A nanobody against a Pseudomonas antibiotic biosynthesis monooxygenase

A lone glutamate stands among the mostly hydrophobic helical residues of this site on the target, an antibiotic biosynthesis monooxygenase from Pseudomonas. Nearby, a strand offers its backbone for hydrogen bonding.

Target sequence: MSINAVSTLEIEWTKGIDAELAVGIRNSVAELQCLQGCHSYTLTESAGQSHRWLLSGYWLSEEAMDRHFASVAIEMLLISIGNSAAAVRFGSFSRRLGEQHGTR

Starting nanobody: QVQLVESGGGLVQPGGSLRLSCAASGSLDNIIAMGWYRQAPGEQRESVASMLRGGKLVYADSVKGRFTISRDNAKNTVALQMNSLKPEDTAVYYCHAIDNPGGLVLYYWGQGTQVTVSS

Computed backbone of the complex, before any changes:
């Protein structure tokens, strides 16, 4: 199966993340991984800035990626982090038109 | 700039009811959620009830069956009907909204309204 879209959710925290919030975020990631058309959904931390996290979704289609932005899982996640986040930003990326292996 | 204004707080006896209202001044372009948090002295602020995009309602377990979130007369106004109030419901109640203009998630908070449940 081919990855055709990537979503990002960048979170900059105002303060350290307590254990309960961290568990809640990991549970949200697990829920997002189960959405239709999701190949994988991962949580990473900035190598140079421990107060910045990145949630990345890898999607089989742009349509699946677009639907997930309106999912209950995303909305509940945004509600849960609102007291602790300094900045939150979505991004969306699609496979480039014309990018093919073996194109002459 | 968006401002959220709460009203309807006050003092009530146990078992009583109050209705909170929240009006947004300004433009919310792409609302993800709108709802209510509360904070008792010495405690963390907790989510009470939220209306999500698409109309789904979410309640804290401690208030299910007693509190109802709804729209109140305009599309950017939400209300919280609080019935069967208990002393543990005593808190400052905050309206909040989550908006997502152009991929940036923006959180808005009201100034809060006091709800006191006491004999």
């Amino acid at each position: 199966m081919s990855i055709n879209a990537v979503s990002t959710l960048e979170i900059e925290w105002t303060k350290g993340i307590d254990a309960e919030l961290a568990v809640g975020i990991r549970n949200s990631v697990a829920e997002l991984q189960c959405l239709q058309g999701c190949h994988s959904y991962t949580l990473t931390e900035s190598a140079g800035q421990s107060h910045r996290w990145l949630l990345s979704g890898y999607w089989l289609s742009e349509e699946a990626m677009d639907r997930h932005f309106a999912s209950v899982a995303i909305e509940m996640l945004l509600i849960s982090i609102g007291n602790s986040a300094a900045a939150v930003r979505f991004g969306s990326f699609s496979r480039r038109l014309g990018e093919q292996h073996g194109t002459r | 700039q968006v401002q959220l204004v709460e009203s309807g707080g006050g003092l009530v006896q146990p078992g009583g009811s109050l209705r909170l209202s929240c009006a947004a001044s300004g433009s919310l372009d792409n609302i993800i959620a709108m709802g209510w948090y509360r904070q008792a002295p010495g405690e963390q602020r907790e989510s009470v009830a939220s209306m999500l995009r698409g109309g789904k309602l979410v309640y804290a377990d401690s208030v299910k069956g007693r509190f109802t979130i709804s729209r109140d007369n305009a599309k950017n106004t939400v209300a919280l009907q609080m019935n069967s109030l208990k002393p543990e419901d005593t808190a400052v109640y905050y309206c909040h909204a989550i908006d997502n203009p152009g991929g940036l998630v923006l959180y808005y908070w009201g100034q809060g309204t006091q709800v006191t449940v006491s004999s």

All structures and outcomes here are computed predictions, unverified by measurement. Numbering is sequential along each chain, not by an antibody scheme. Replacements are always in the binder and are made on the template, the best design so far. They carry forward only if the mutant improves on it.

Problem: Binder Leu104 rests against target Arg89. Binder Tyr107 touches target Leu78 and Gly82 and hydrogen-bonds to the Leu78 backbone. Does p.Leu104Gly/p.Tyr107Phe retain less predicted affinity than the template?

Solution: Yes, far less. No reliable pose emerges. Losing both the leucine's packing and the tyrosine's hydroxyl may loosen CDR3.

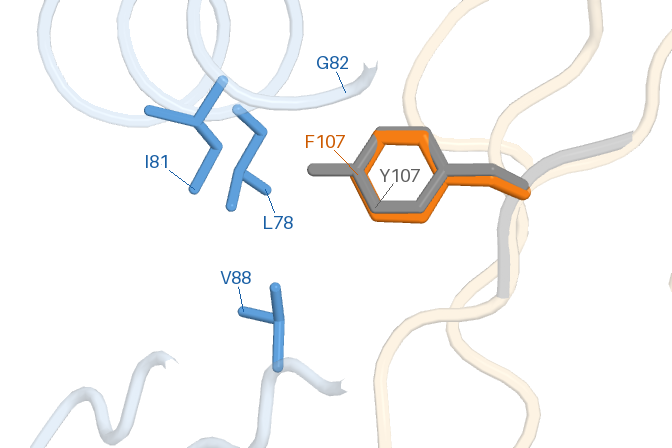
Binder p.Tyr107Phe, overlaid on the template's pose, with the old side chain gray, the new orange, and target Leu78, Ile81, Gly82 and Val88 blue. The close-ups each come from a single predicted structure, whose polar contacts are dashed; a bond that most other predictions lack is treated as absent in the text.

Problem: Binder Ser50 grazes target Ile79. Binder Arg53 forms a salt bridge with target Glu75 and a hydrogen bond to the target's Phe69 backbone. Is p.Ser50Gly/p.Arg53Thr predicted to bind more strongly or weakly than the template?

Solution: Far more weakly. Its placement is uncertain, but short, neutral threonine cannot form the salt bridge, which plausibly contributes.

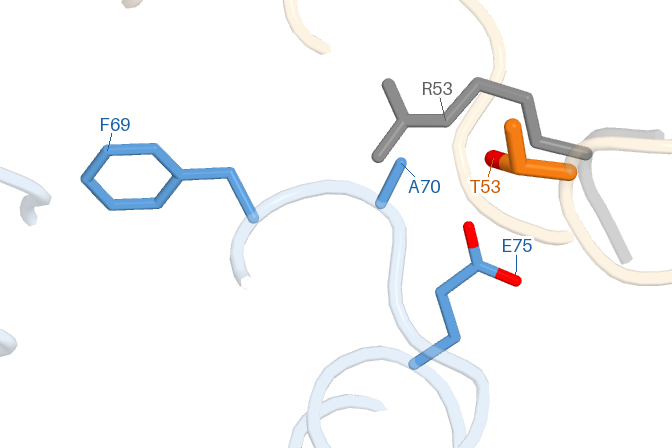
Binder p.Arg53Thr, overlaid on the template's pose, near target Phe69, Ala70 and Glu75.

Problem: Suppose p.Leu104Glu/p.Tyr107Phe is present, changing the residues that meet target Arg89, Leu78 and Gly82. Would the modelled binder become poorer?

Solution: Yes, much poorer. The pose shifts. Binder Glu104 only brushes target Ala87, Val88 and Arg89, forming no salt bridge. Binder Phe107 touches target Leu78, Gly82 and Val88, which probably cannot make up for the lost hydrogen bond and leucine packing.

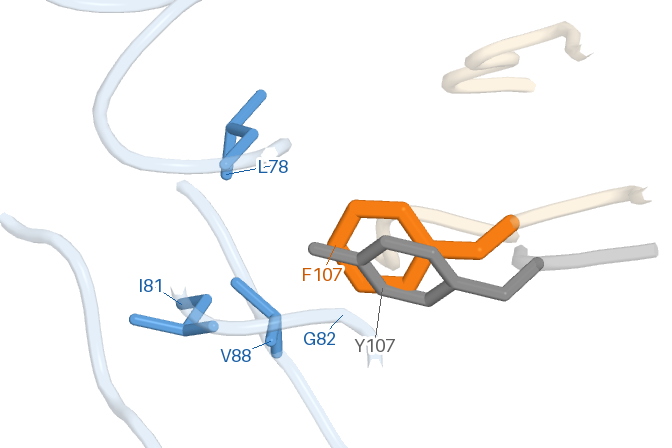
Binder p.Tyr107Phe beside target Leu78, Ile81, Gly82 and Val88.

Problem: Binder Gly103 and Val105 pair backbone to backbone with target Phe90 and Val88 respectively, and the valine nestles against both and target Leu78. Is p.Gly103Ala/p.Val105Trp expected to keep, gain or lose binding?

Solution: Likely to lose a great deal. Its contacts are uncertain, but tryptophan may be too large for the valine's niche.

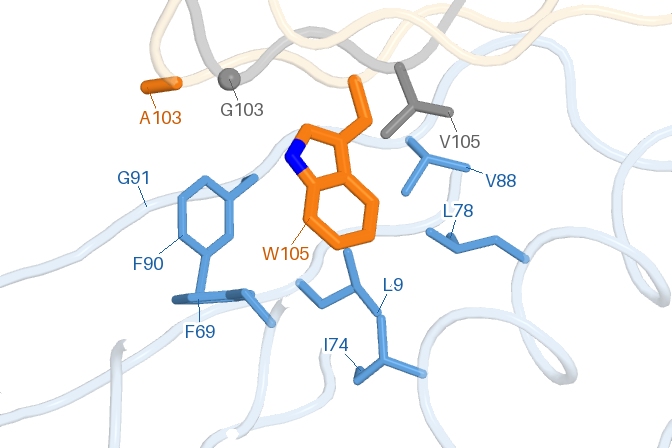
Binder p.Gly103Ala/p.Val105Trp with target residues including Leu78, Val88 and Phe90.

Problem: Binder Ser50 skims target Ile79, while binder Gly103 and Tyr107 bond to the target backbone at Phe90 and Leu78. Does p.Ser50Arg/p.Gly103Ser/p.Tyr107Leu retain less predicted affinity than the template?

Solution: Yes, much less, with no dependable pose. Arginine may crowd the helix, and leucine lacks tyrosine's hydrogen-bonding hydroxyl.

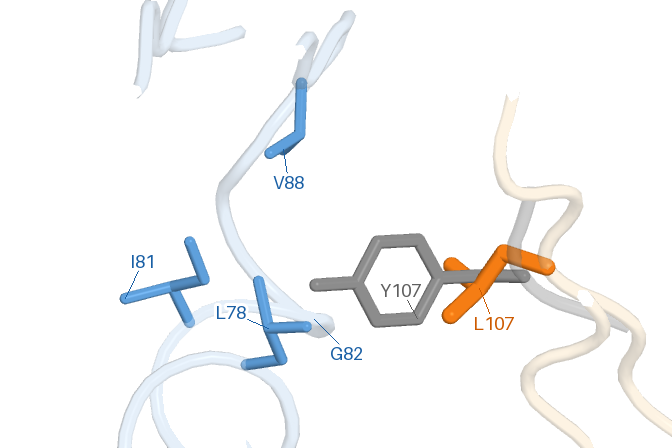
Binder p.Tyr107Leu, overlaid on the template's pose, near target Leu78, Ile81, Gly82 and Val88.

Problem: Binder Ile32 touches target Glu75 and Leu78, while binder Gly103 and Leu104 meet target Phe90 and Arg89. Is p.Ile32Trp/p.Gly103Leu/p.Leu104Ile a stronger or weaker predicted binder?

Solution: Far weaker. It cannot be placed reliably. Tryptophan's bulk beside the helix is one possible cause.

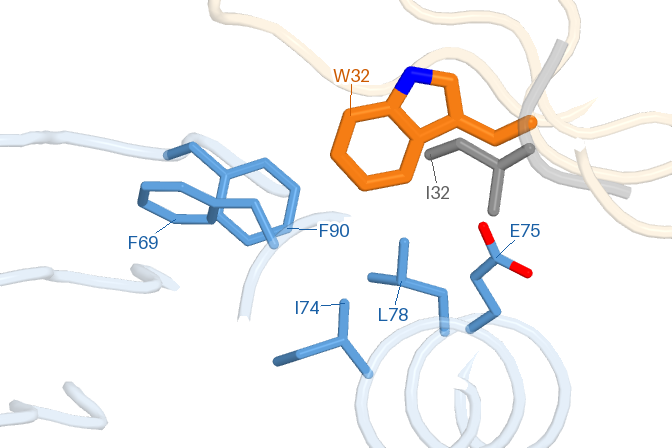
Binder p.Ile32Trp with target Phe69, Ile74, Glu75, Leu78 and Phe90.

Problem: Binder Ser50 lightly contacts target Ile79, and binder Val58 leans on target Met76. With p.Ser50Val/p.Val58Trp, would the modelled binder become poorer?

Solution: Yes, far poorer. The pose is unresolved, perhaps because the added bulk holds CDR2 away from the helix.

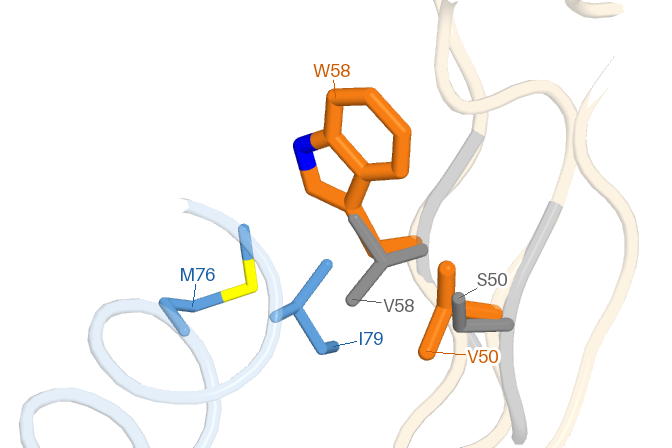
Binder p.Ser50Val/p.Val58Trp, overlaid on the template's pose, near target Met76 and Ile79.

Problem: Binder Ser50 borders target Ile79, and binder Arg53 engages target Glu75 and Phe69. Is p.Ser50Arg/p.Arg53Tyr expected to keep, gain or lose binding?

Solution: Likely to lose heavily. No convincing arrangement appears. An arginine at binder position 50 seemingly cannot stand in for the one removed.

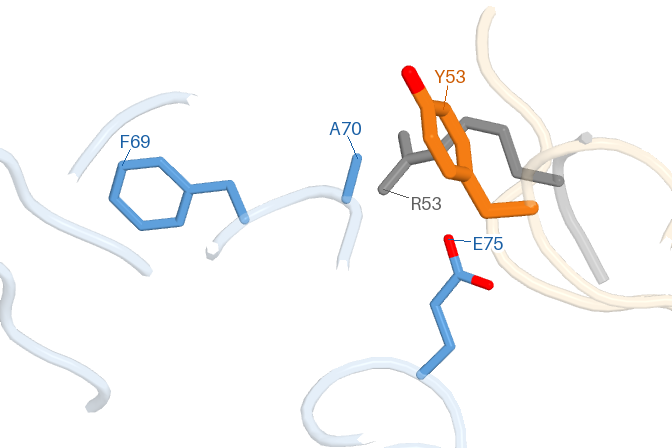
Binder p.Arg53Tyr, overlaid on the template's pose, near target Phe69, Ala70 and Glu75.

Problem: Binder Ile32 and Leu52 both touch target Glu75, the isoleucine also reaches target Leu78, and binder Gly103 bonds to target Phe90. Does p.Ile32Leu/p.Leu52Phe/p.Gly103Gln retain less predicted affinity?

Solution: Yes, far less. Without a trustworthy pose, contacts cannot explain this, though reshaped side chains may fit the helix badly.

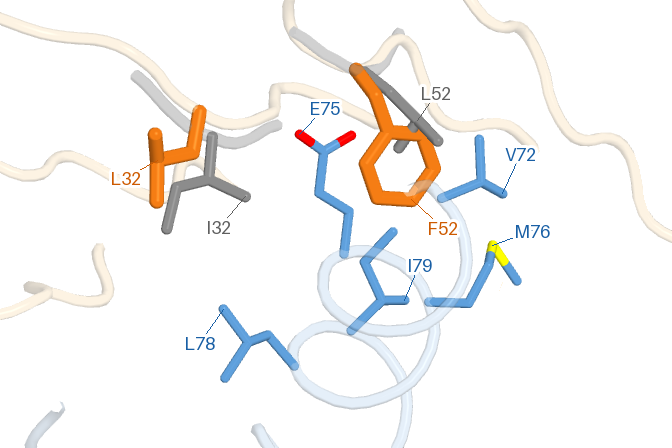
Binder p.Ile32Leu/p.Leu52Phe, overlaid on the template's pose, near target Val72, Glu75, Met76, Leu78 and Ile79.

Problem: Binder Ile32 lies against target Glu75 and Leu78, and binder Leu104 against target Arg89. Is p.Ile32Leu/p.Leu104Tyr a stronger or weaker predicted binder?

Solution: Much weaker, and its position is uncertain. Altered branching, the larger ring, or both could spoil the fit.

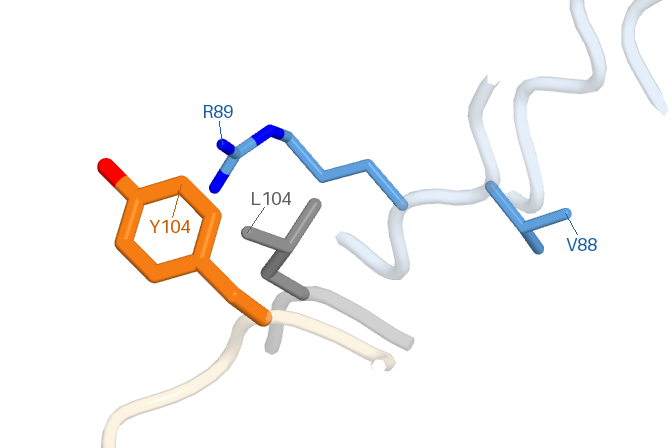
Binder p.Leu104Tyr, overlaid on the template's pose, near target Val88 and Arg89.

Problem: Binder Arg53 pairs with target Glu75, binder Lys56 touches target Val72, and binder Val105 sits among target Leu78, Val88 and Phe90. Would p.Arg53Tyr/p.Lys56Leu/p.Val105Ile make the modelled binder poorer?

Solution: Yes, far poorer. No clear pose results. Losing the salt bridge is a plausible cause, although either other replacement could contribute.

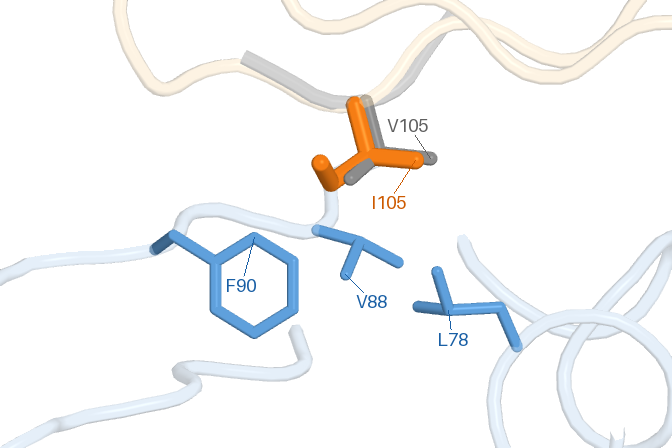
Binder p.Val105Ile beside target Leu78, Val88 and Phe90.

Problem: Binder Leu52, Lys56 and Tyr107 contact target Glu75, Val72 and Leu78 respectively. Is p.Leu52Val/p.Lys56Ile/p.Tyr107Phe expected to keep, gain or lose binding?

Solution: Likely to lose substantially. Its contacts are undetermined, but shorter CDR2 side chains and the missing hydroxyl may loosen its hold on the helix.

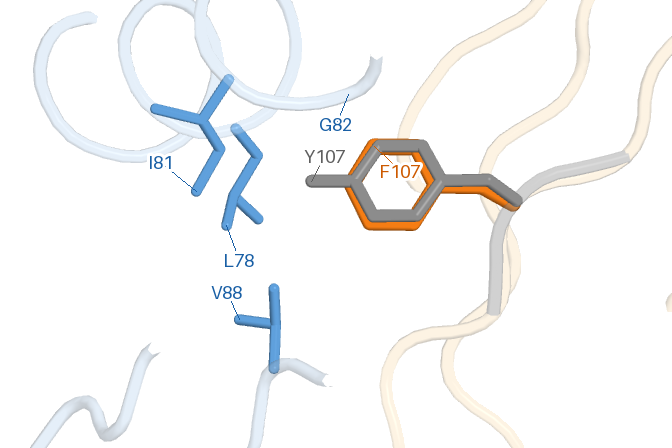
Binder p.Tyr107Phe, overlaid on the template's pose, near target Leu78, Ile81, Gly82 and Val88.

Problem: Binder Gly103 shares a backbone hydrogen bond with target Phe90, and binder Leu104 rests on target Arg89. Does p.Gly103Gln/p.Leu104Thr retain less predicted affinity?

Solution: No, it holds more, and becomes the template. Both contacts persist, so they do not explain the gain. Threonine favors strand geometry and glutamine is less flexible than glycine, so together they may steady the pairing.

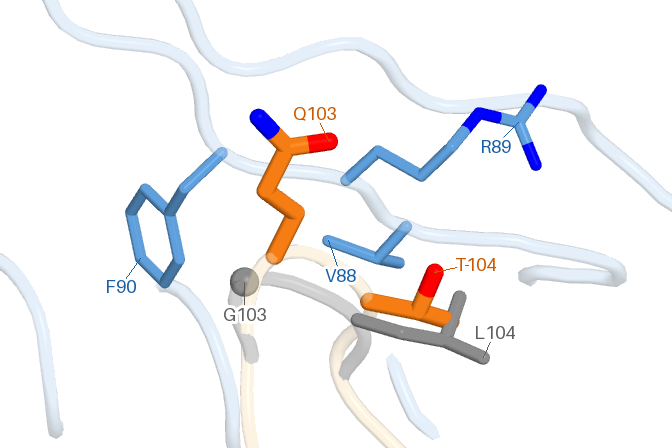
Binder p.Gly103Gln/p.Leu104Thr beside target Val88, Arg89 and Phe90.

Problem: Binder Ala33 and, faintly, Ser50 touch target Ile79, while binder Gln103 bonds to the target's Phe90 backbone. Is p.Ala33Val/p.Ser50Asn/p.Gln103Tyr a stronger or weaker predicted binder than the new template?

Solution: Stronger, and all three replacements carry forward. Binder Val33 and Asn50 press against target Ile79, the valine also reaches target Glu75, and binder Tyr103 keeps the backbone bond. Binder Leu52 gains contact with target Val72 and binder Asn100 with target Phe90, while binder Arg53 adds a backbone hydrogen bond to target Glu75. Binder Ile32 loses its helix contacts. Modest enlargement may fill space around target Ile79, though no replacement can be credited alone.

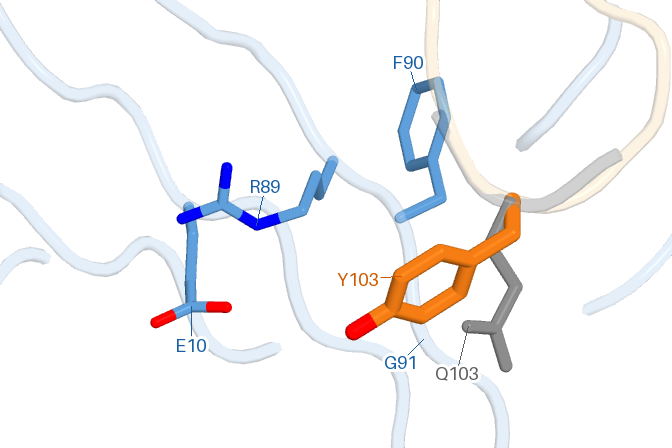
Binder p.Gln103Tyr with target Glu10, Arg89, Phe90 and Gly91.

Problem: Binder Asn100 touches target Phe90, and binder Tyr107 bonds to the target's Leu78 backbone. Suppose p.Asn100Asp/p.Tyr107Phe is present. Would the modelled binder become poorer?

Solution: Yes, much poorer. Binder Asp100 still meets target Phe90, binder Phe107 touches target Leu78, Gly82 and Val88, and binder Leu52 trades target Val72 for Ile79. The lost hydrogen bond and a charge beside a hydrophobic ring may both be costly.

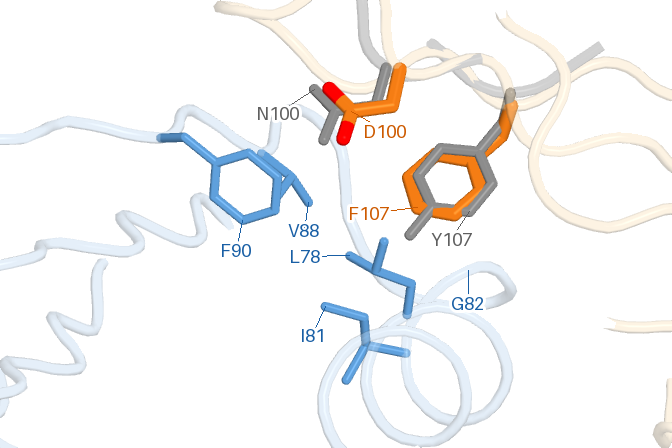
Binder p.Asn100Asp/p.Tyr107Phe with target Leu78, Ile81, Gly82, Val88 and Phe90.

Problem: Binder Val33 contacts target Glu75 and Ile79, and binder Tyr107 holds target Leu78 and Gly82. Is p.Val33Ala/p.Tyr107Phe expected to keep, gain or lose binding?

Solution: Likely to lose binding. Binder Ala33 reaches only target Ile79, and binder Phe107 meets target Gly82 and Val88 but releases Leu78. Binder Ile32 regains its helix contacts, while binder Arg53 loses its backbone bond to target Glu75. The missing hydrogen bonds probably outweigh the recovered packing.

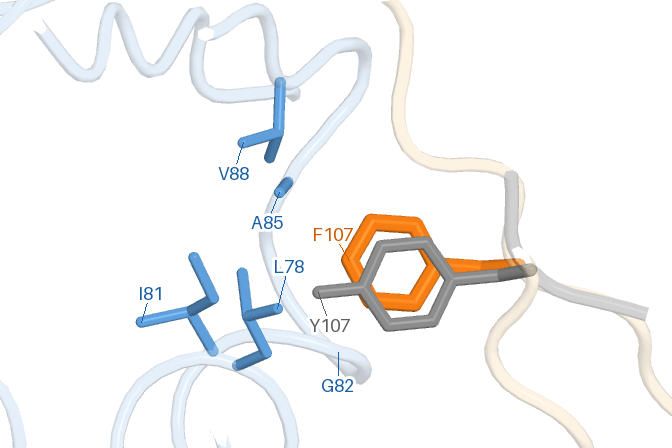
Binder p.Tyr107Phe with target Leu78, Ile81, Gly82, Ala85 and Val88.

The best design overall is p.Ala33Val/p.Ser50Asn/p.Gly103Tyr/p.Leu104Thr. It is predicted to bind better than the start, with moderate confidence in its interface.

Final sequence: QVQLVESGGGLVQPGGSLRLSCAASGSLDNIIVMGWYRQAPGEQRESVANMLRGGKLVYADSVKGRFTISRDNAKNTVALQMNSLKPEDTAVYYCHAIDNPGYTVLYYWGQGTQVTVSS

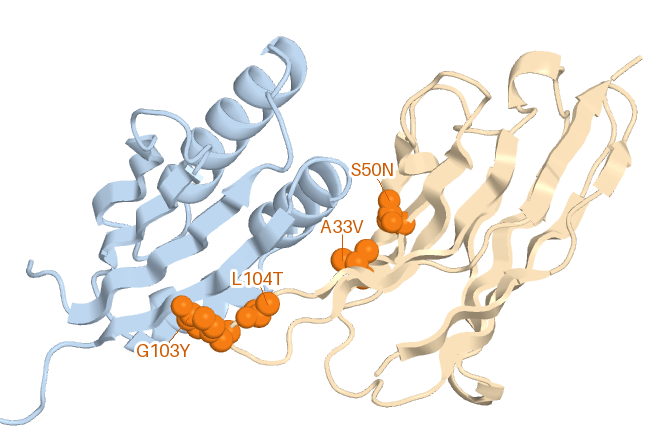
The final complex, with the target pale blue, the binder pale orange and side chains that differ from the start as orange spheres.

Along the target's Val88 to Phe90 strand, the predictions favor backbone pairing through binder positions 103 and 105. Position 103 accepts glutamine or tyrosine alongside Thr104, with compact Val105 and neutral Asn100 against target Phe90. On the helix, they favor binder Arg53 opposite target Glu75, modestly sized Val33 and Asn50 at target Ile79, and aliphatic Leu52, Val58 and Ile98 over the hydrophobic face. Binder Tyr107 and framework Tyr37 hydrogen-bond to the helix backbone, and framework Arg45 to target Asn83.

The predictions disfavor every mutant that replaces binder Tyr107 or Arg53, along with those placing tryptophan at 32, 58 or 105, arginine at 50 or aspartate at 100. Since no replacement is tested alone, the lesson is an inference: preserve the polar anchors and add bulk to the packed face in small steps.